# Covering a greasy, lysine-edged patch on a GIY-YIG domain with a nanobody

The target is a GIY-YIG catalytic domain protein from Bacillota, a family best known for DNA-cutting enzymes. The site poses a mixed chemical problem. Leucines and isoleucines (L53, L61, I65, L68, I75, L76) offer nonpolar surface, but glutamines sit among them and lysines (K60, K83, K84) stand nearby. A binder has to cover the greasy part without stranding the polar and charged groups.

The binder is a nanobody, which meets its target mainly through three loops, CDR1, CDR2 and CDR3. Each trial makes one replacement in the template, the best design so far. Everything here, structures and outcomes alike, is computed by a prediction model; nothing was measured at the bench. Residues are numbered sequentially along each chain, not by an antibody scheme.

Target sequence: MCKVYALLCKDGSIYTGWTKDVQKRLKQHNDGKGAKYTKSHGPCTLLCTWECLSPSHALKLEYQIKKLSHEQKLILIENTKIKKSPSHF

Starting nanobody: QVQLVESGGGLVQAGGSLRLSCAASGFTIDGYDMGWYRQAPGKEREFVAAISWIFGKTYYADSVKGRFTISRDNAKNTVYLQMNSLKPEDTAVYYCAVIDLGGGYRLSDVHYWGQGTQVTVSS

Predicted starting complex, target first:
Amino acid sequence: MCKVYALLCKDGSIYTGWTKDVQKRLKQHNDGKGAKYTKSHGPCTLLCTWECLSPSHALKLEYQIKKLSHEQKLILIENTKIKKSPSHF
Amino acid sequence: QVQLVESGGGLVQAGGSLRLSCAASGFTIDGYDMGWYRQAPGKEREFVAAISWIFGKTYYADSVKGRFTISRDNAKNTVYLQMNSLKPEDTAVYYCAVIDLGGGYRLSDVHYWGQGTQVTVSS
């Protein structure tokens, strides 16, 4: 199952990506092996995920989120978290 | 397995109202654009309404604007179509659909179709 994810970085910025394994990918980011951005702005914590039926969908979803302003991302993420149980992290 | 199951169709007199529901299973609708399409006998399937996953923006075919309202409830994994002021020309099988992101709302942009529910509007 592919997932799009949002991370909160140390500087308050939001990083968006997709993966088949969120926990593995988060570890890669925080070990400095994920992306140049998260290496420079880490450590990062997981804010939320979106489940995707295919990598093609995940790429399109990621693209739409990345086009949002910082404020729009915060609103979207908060709306997503309100609809999920606390154990979904 | 992705499933979309429509309900709420039936026979109604012109001027009446119906509310269609689309229960999704096998995936969560949060992150997906959703829509309603319809097909009258002998005609091609046509777009009725869509609702975006991102902030819930709605779109309608001209023939239904002001009469139909699409909505979604991500917590219930369900999409709705409120149909008011129904006309005989609204008679069709109504299909719930999962729509590809970033495209239009053409038939070719639909990834998954529901089973359909019959709506019949008598004069």
């Amino acid at each position: 199952m592919c997932k799009v994810y949002a991370l909160l970085c140390k500087d308050g910025s939001i990083y968006t990506g997709w993966t088949k394994d969120v926990q593995k990918r988060l570890k890669q980011h925080n070990d400095g092996k994920g992306a140049k951005y998260t290496k420079s702005h880490g450590p990062c914590t997981l804010l939320c995920t979106w489940e995707c039926l295919s990598p093609s969908h995940a790429l399109k979803l990621e693209y739409q989120i990345k086009k949002l302003s910082h404020e729009q991302k915060l609103i979207l993420i908060e709306n997503t978290k309100i609809k999920k149980s606390p154990s979904h992290f | 397995q992705v499933q979309l199951v429509e309900s709420g169709g039936g026979l109604v007199q012109a001027g009446g109202s119906l509310r269609l529901s689309c229960a999704a299973s096998g995936f969560t609708i949060d992150g997906y654009d959703m829509g309603w399409y319809r097909q009258a006998p002998g005609k091609e399937r046509e777009f009725v309404a869509a609702i975006s996953w991102i902030f819930g923006k709605t779109y309608y075919a001209d023939s239904v604007k002001g009469r139909f309202t699409i909505s979604r409830d991500n917590a219930k994994n369900t999409v709705y179509l409120q149909m008011n002021s129904l006309k005989p020309e609204d008679t069709a099988v109504y299909y719930c659909a999962v729509i590809d992101l970033g495209g239009g709302y053409r038939l070719s942009d639909v990834h998954y179709w529901g089973q359909g529910t019959q709506v019949t509007v008598s004069s």

## Trial 1: G26W

G26 sits at the start of CDR1, and here tryptophan takes its place. The design comes out far behind the template in the prediction, so the template stays as it was. Glycine only grazes target L53, and W26 finds no lasting contact of its own. The binder's T28 gains packing on target E51, but its W53 loses a hydrogen bond to target Q64. One inference is that so bulky a side chain disturbs the loop without paying for itself.

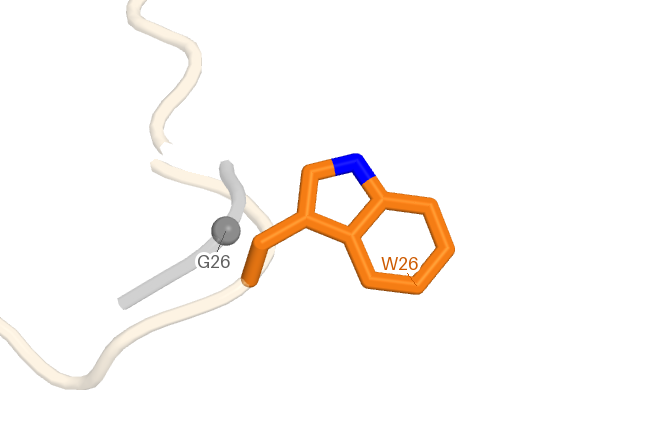
Close-up of G26W, with the old side chain in gray and the new one in orange; no target residue (blue) is close enough to be drawn. Only one of the repeated predictions is pictured each time, with dashes for its possible hydrogen bonds; only those that persist from model to model count as bonds in the text.

## Trial 2: G31K

Further along CDR1, G31 is exchanged for lysine. This is predicted to destabilize the complex badly, and the template is kept. In the template, the backbone of G31 hydrogen-bonds to target H57. With K31 the model cannot settle on a placement, so there are no new contacts to read. A long, charged side chain where there was none may simply not be accommodated.

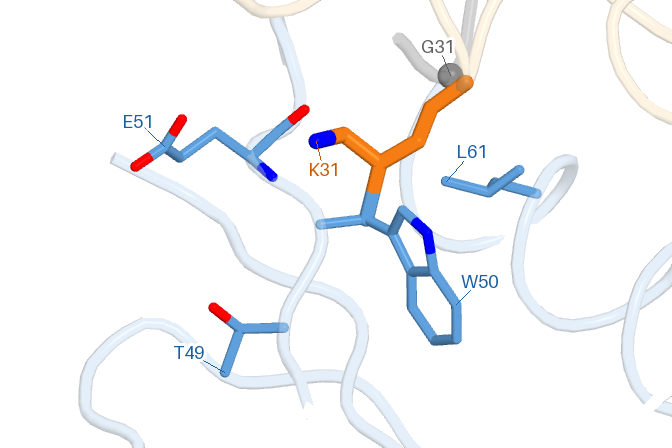
Close-up of G31K beside target residues T49, W50, E51 and L61.

## Trial 3: Y32L

Y32, also in CDR1, becomes leucine. The replacement falls far behind in the prediction and is not carried forward. The tyrosine side chain hydrogen-bonds to the backbone of target L53 and packs against target L53 and H57. Leucine is nonpolar and cannot make that hydrogen bond, but the model gives L32 no reliable position, so the contacts cannot show whether this loss is the cause.

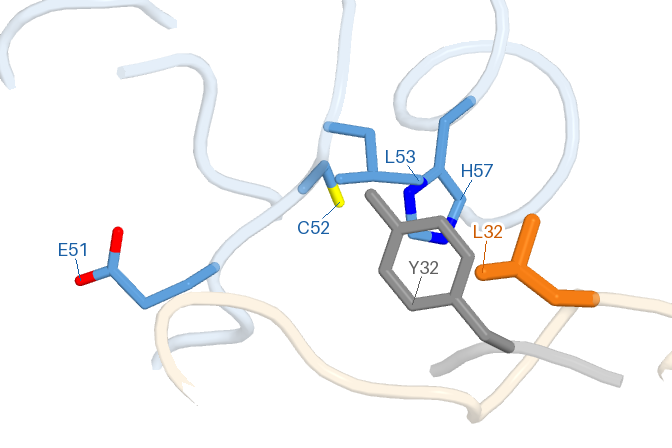
Close-up of Y32L beside target residues E51, C52, L53 and H57.

## Trial 4: L107F

L107 lies in CDR3, and phenylalanine replaces it. The result is a large predicted loss, and the template is unchanged. Neither side chain makes a lasting contact with the target, so any effect has to be indirect. The one recorded change is in CDR2, where the binder's I54 no longer packs on target L76. Perhaps the larger ring disturbs the packing within the nanobody, though the contacts do not establish this.

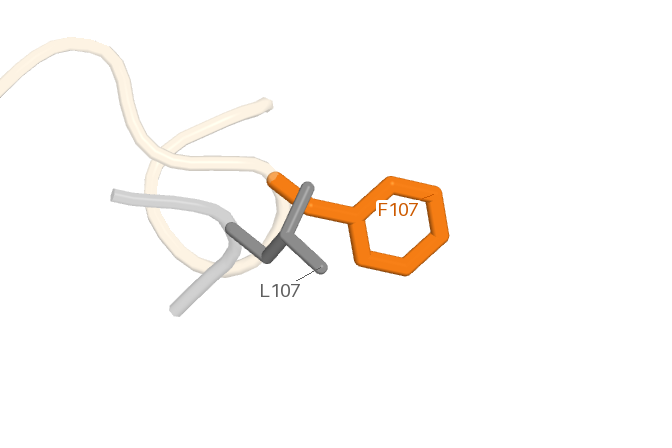
Close-up of L107F; no target residue is close enough to be drawn.

## Trial 5: F55N

In CDR2, F55 is replaced by asparagine. The complex is predicted to be strongly destabilized, and the template stands. F55 packs on target L68, Q72 and L76, whereas N55 holds on to none of them. Around it, the binder's I54 trades target L76 for target Q64, and W53 loses its hydrogen bond to Q64. A likely reason is that a small polar side chain cannot replace an aromatic ring on a mostly nonpolar surface.

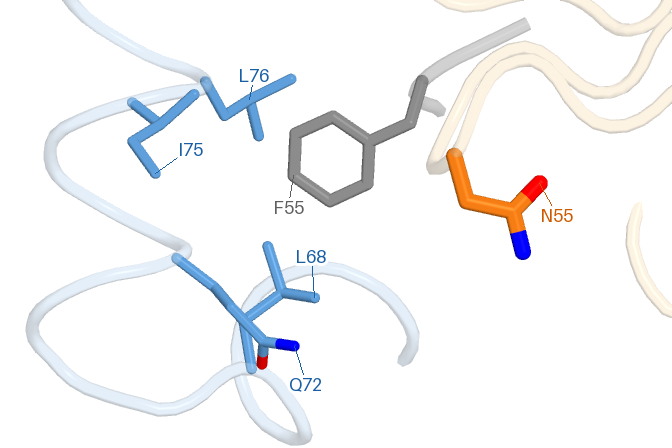
Close-up of F55N beside target residues L68, Q72, I75 and L76.

## Trial 6: F55W

The same CDR2 position now receives tryptophan in place of phenylalanine. This one comes out ahead in the prediction, and W55 joins the template. The new side chain keeps the packing on target L68, Q72 and L76 and adds target I75. The plausible reading is that a larger aromatic surface covers more of the greasy patch.

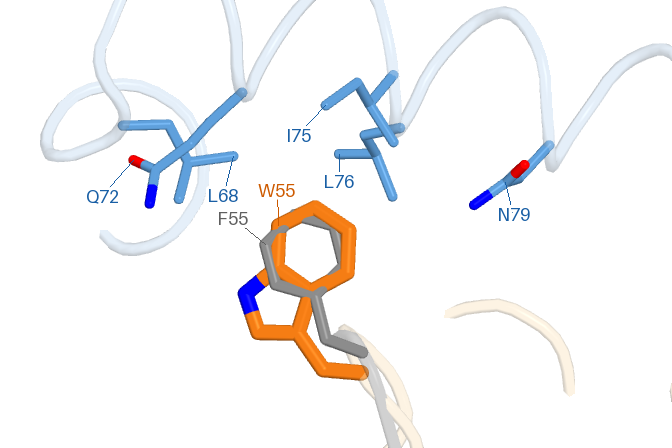
Close-up of F55W beside target residues L68, Q72, I75, L76 and N79.

## Trial 7: F27Y

F27, in CDR1, is changed to tyrosine, which amounts to adding one hydroxyl group. The prediction puts the design far behind, and F27 remains. Phenylalanine packs on target L53; for Y27 the model offers no dependable placement. The added polar group may suit this nonpolar contact poorly, but without a trustworthy pose that is only a guess.

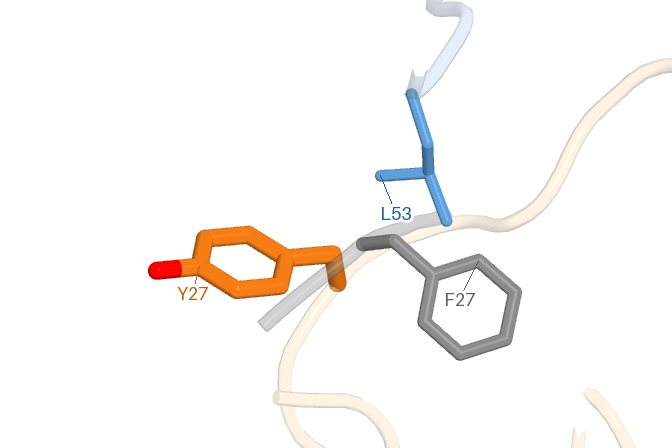
Close-up of F27Y beside target residue L53.

## Trial 8: W53F

W53 in CDR2 gives way to phenylalanine, a smaller aromatic. The complex is predicted to be much less stable, so W53 stays. The tryptophan packs on target W50, L61, I65 and L76 and hydrogen-bonds to target Q64. F53 keeps W50, L61 and L76 but loses I65 and the hydrogen bond, and the neighboring I54 of the binder lets go of target L76. Phenylalanine has no polar group with which to satisfy Q64, which probably contributes.

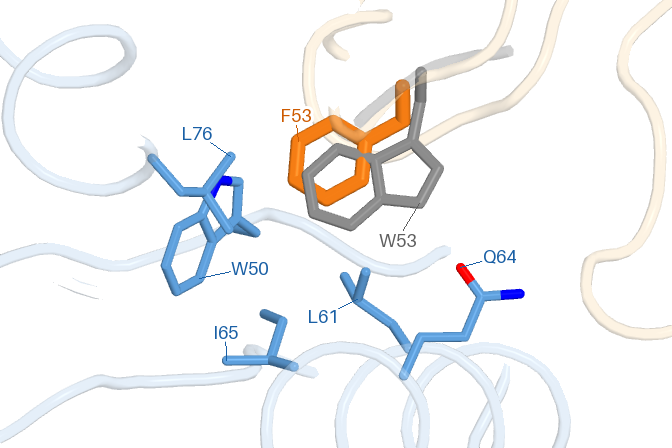
Close-up of W53F beside target residues W50, L61, Q64, I65 and L76.

## Trial 9: Y32H

Back in CDR1, Y32 is replaced by histidine. The design lands far behind in the prediction and is dropped. As before, the template's tyrosine side chain hydrogen-bonds to the backbone of target L53 and packs on target L53 and H57. Histidine is also a ring that can hydrogen-bond, yet the model finds no firm position for it. The contacts leave the result unexplained.

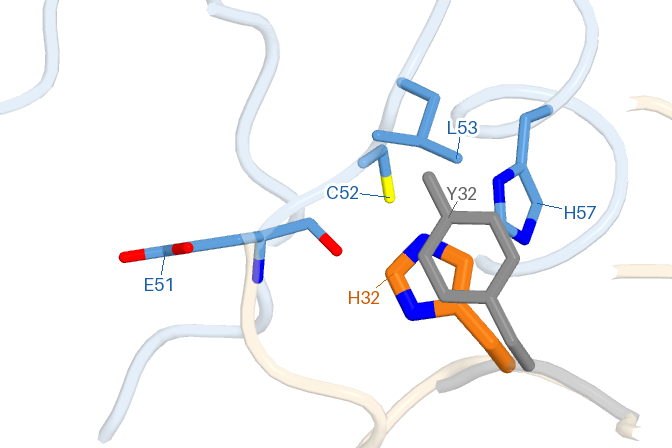
Close-up of Y32H beside target residues E51, C52, L53 and H57.

## Trial 10: D100E

D100, in CDR3, becomes glutamate, with the same charge on a slightly longer side chain. The prediction hardly distinguishes the two designs, and D100 is retained. Aspartate forms a salt bridge with target K60; glutamate forms it too and also packs along the lysine. Keeping the negative charge is probably what keeps the outcome level.

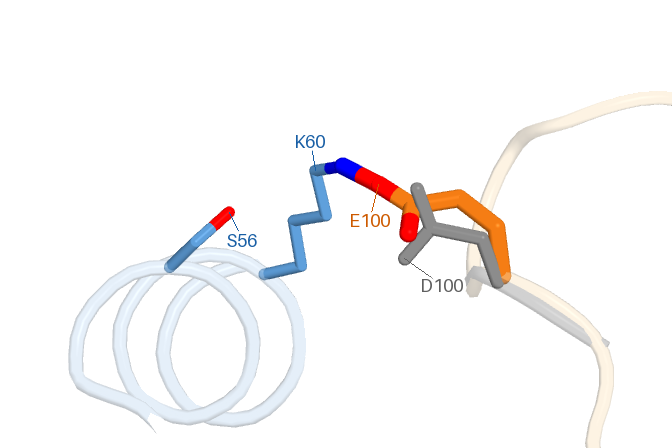
Close-up of D100E beside target residues S56 and K60.

## Trial 11: F27R

Arginine now replaces F27 in CDR1. The change is predicted to destabilize the complex by a wide margin, and the template keeps its phenylalanine. F27 rests on target L53, while R27 has no pose the model can stand behind. A charged side chain is a poor substitute for an aromatic one against leucine, which may be the reason.

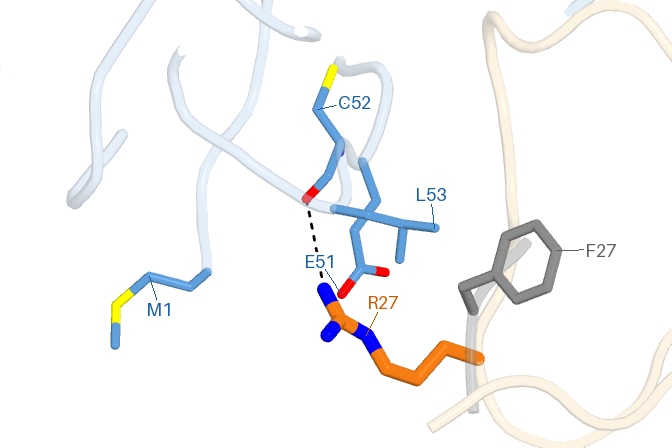
Close-up of F27R beside target residues M1, E51, C52 and L53.

## Trial 12: Y32S

Y32 is next exchanged for serine, a much smaller side chain. The new design is predicted to be more stable than the template, and S32 is carried forward. The contacts do not explain why. Tyrosine's hydrogen bond to the backbone of target L53 disappears, S32 only brushes target L53 and H57, and the binder's V2 stops packing on L53. On paper that is a thinner interface, so whatever helps is not visible in this list.

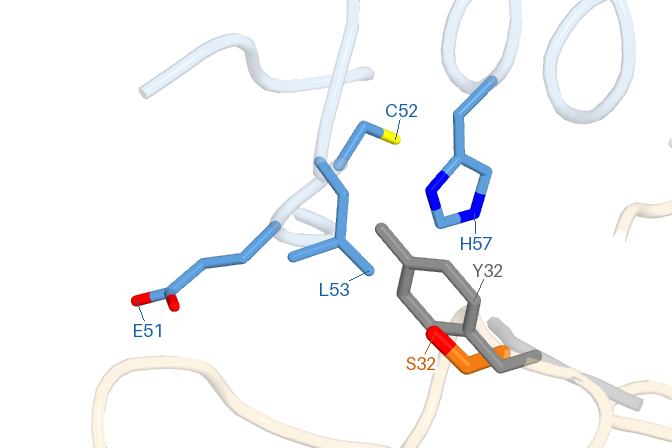
Close-up of Y32S beside target residues E51, C52, L53 and H57.

## Trial 13: Y112M

Y112, near the end of CDR3, is replaced by methionine. The prediction places this far behind, and Y112 stays. Both side chains pack on target L53, so the direct contact survives. The binder's F27 gains target M1 and its H111 gains target H57, but W55 loses target L76, and L101 loses target H57 and K60. Methionine's flexible chain may support the surrounding loops less well than an aromatic ring.

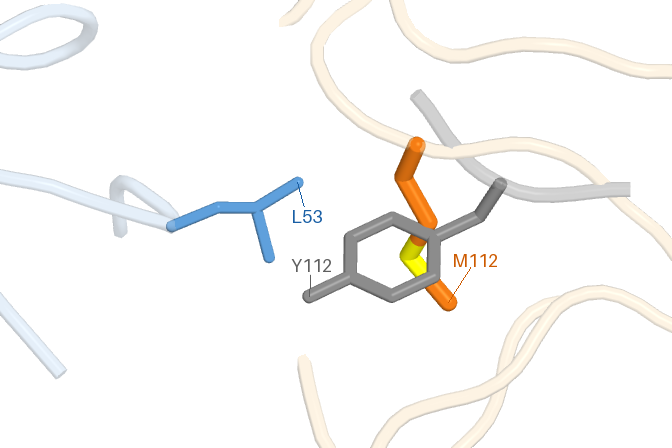
Close-up of Y112M beside target residue L53.

## Trial 14: F27W

At F27 in CDR1, tryptophan is the replacement. It comes out ahead in the prediction, and W27 enters the template. Where phenylalanine packs on target L53 alone, tryptophan also reaches target M1 and E51. Elsewhere the binder's R72 gains packing on target P86, while W53 gives up target W50. More aromatic surface at the edge of the site is the likely benefit.

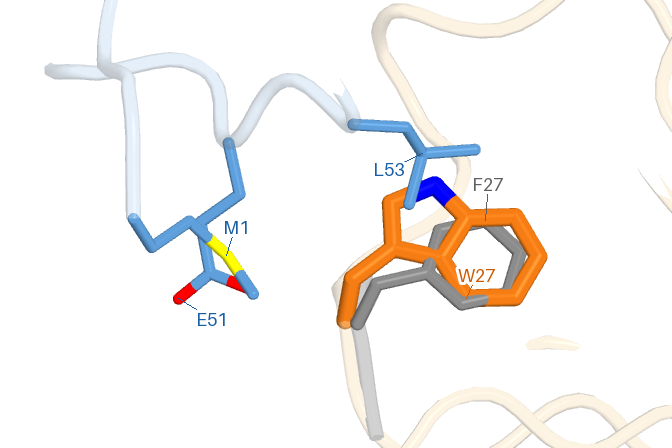
Close-up of F27W beside target residues M1, E51 and L53.

## Trial 15: D30Y

D30, in CDR1, is switched to tyrosine. The design is predicted to be less stable than the template, a plain loss though not among the largest, and D30 is kept. The aspartate forms a salt bridge with target K83. Y30 packs on target T80 and K83 instead, but it has no negative charge to pair with the lysine, and that packing does not seem to compensate.

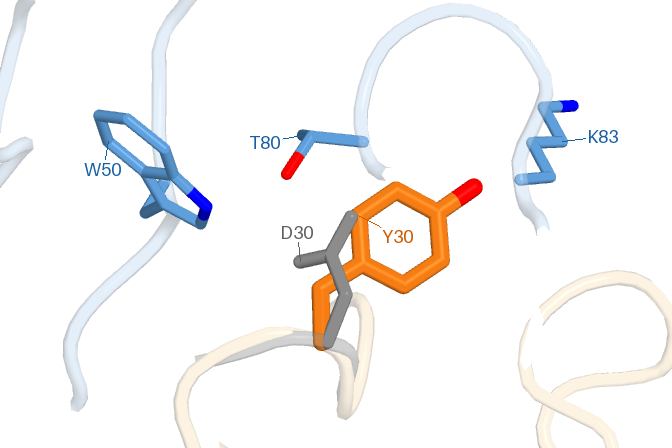
Close-up of D30Y beside target residues W50, T80 and K83.

## Trial 16: T28E

Glutamate replaces T28 in CDR1. A large predicted loss follows, and the template is unchanged. T28 packs on target E51, and its backbone hydrogen-bonds to the same residue; E28 keeps no lasting contact. The whole binder shifts, breaking the salt bridge between its D30 and target K83, the packing of its W55 on target F89 and the hydrogen bond from its R72 backbone to target S85. Repulsion between two negatively charged glutamates is a reasonable suspect.

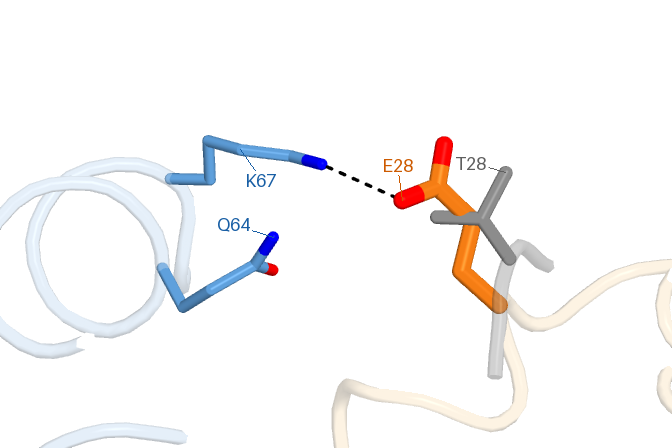
Close-up of T28E, with the old binder laid onto the new pose, beside target residues Q64 and K67.

## Trial 17: S32N

S32, in CDR1, is replaced by asparagine, which is polar and somewhat larger. This design trails far behind in the prediction, so S32 remains. The serine has only a marginal contact with target H57, and the model does not place N32 with any certainty. With so little contact before and no clear pose after, the cause stays open.

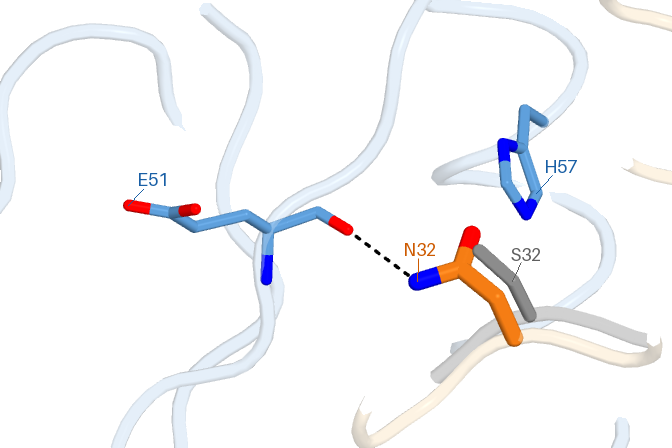
Close-up of S32N beside target residues E51 and H57.

## Trial 18: W55S

Finally, W55 in CDR2 is cut down to serine. The complex is predicted to be heavily destabilized, and W55 is retained. The tryptophan packs on target L68, Q72, I75, L76 and F89, and its backbone hydrogen-bonds with that of target H88. S55 keeps none of this. Some neighbors find new partners, but the binder's W53 loses its hydrogen bond to target Q64 and I54 loses target L76. Serine is probably too small and too polar to cover this surface.

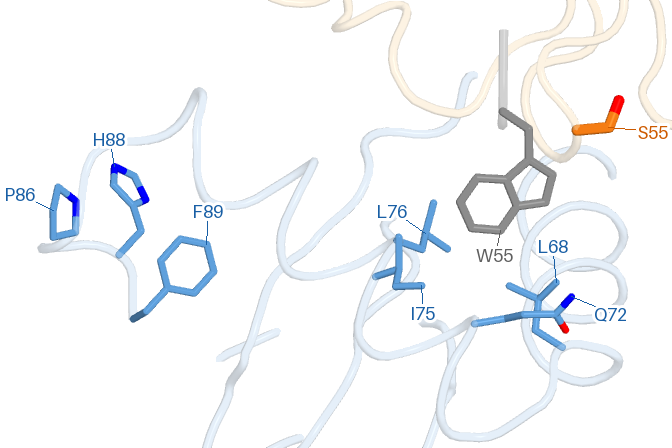
Close-up of W55S beside target residues L68, Q72, I75, L76, P86, H88 and F89.

## The design that leads at the end

The overall best is the template from trial 14, carrying F27W, Y32S and F55W. It is predicted to be far ahead of the starting nanobody, with a confidently modelled interface.

Final nanobody: QVQLVESGGGLVQAGGSLRLSCAASGWTIDGSDMGWYRQAPGKEREFVAAISWIWGKTYYADSVKGRFTISRDNAKNTVYLQMNSLKPEDTAVYYCAVIDLGGGYRLSDVHYWGQGTQVTVSS

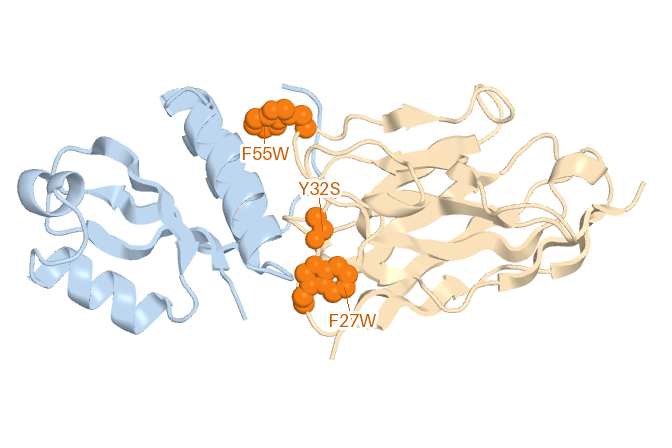
The whole final complex, with the target in pale blue, the binder in pale orange and the side chains that differ from the start as orange spheres.

## What this target wants from a binder

The predictions favor large aromatics over the greasy patch. At position 55, tryptophan beats phenylalanine, while asparagine and serine fall far behind. At 53, tryptophan is favored over phenylalanine, plausibly because it covers target I65 and also hydrogen-bonds to Q64. At 27, tryptophan is preferred, though it was tried with S32 present, whereas the unsuccessful tyrosine and arginine were tried beside Y32.

The lysine edge calls for negative charge. Aspartate and glutamate do equally well at 100 against target K60, and aspartate at 30 is favored against K83. Negative charge is best avoided at 28, close to target E51, where threonine is preferred.

Other positions call for restraint. Glycine is favored at 26 and 31 over the one large residue tried at each. Y112 and L107 are also best left alone, the latter despite touching nothing on the target. At 32, serine is favored over tyrosine, while leucine, histidine and asparagine all do badly in the templates where they were tried. The contacts give no clear rule there, so that preference is best treated as an observation rather than a principle.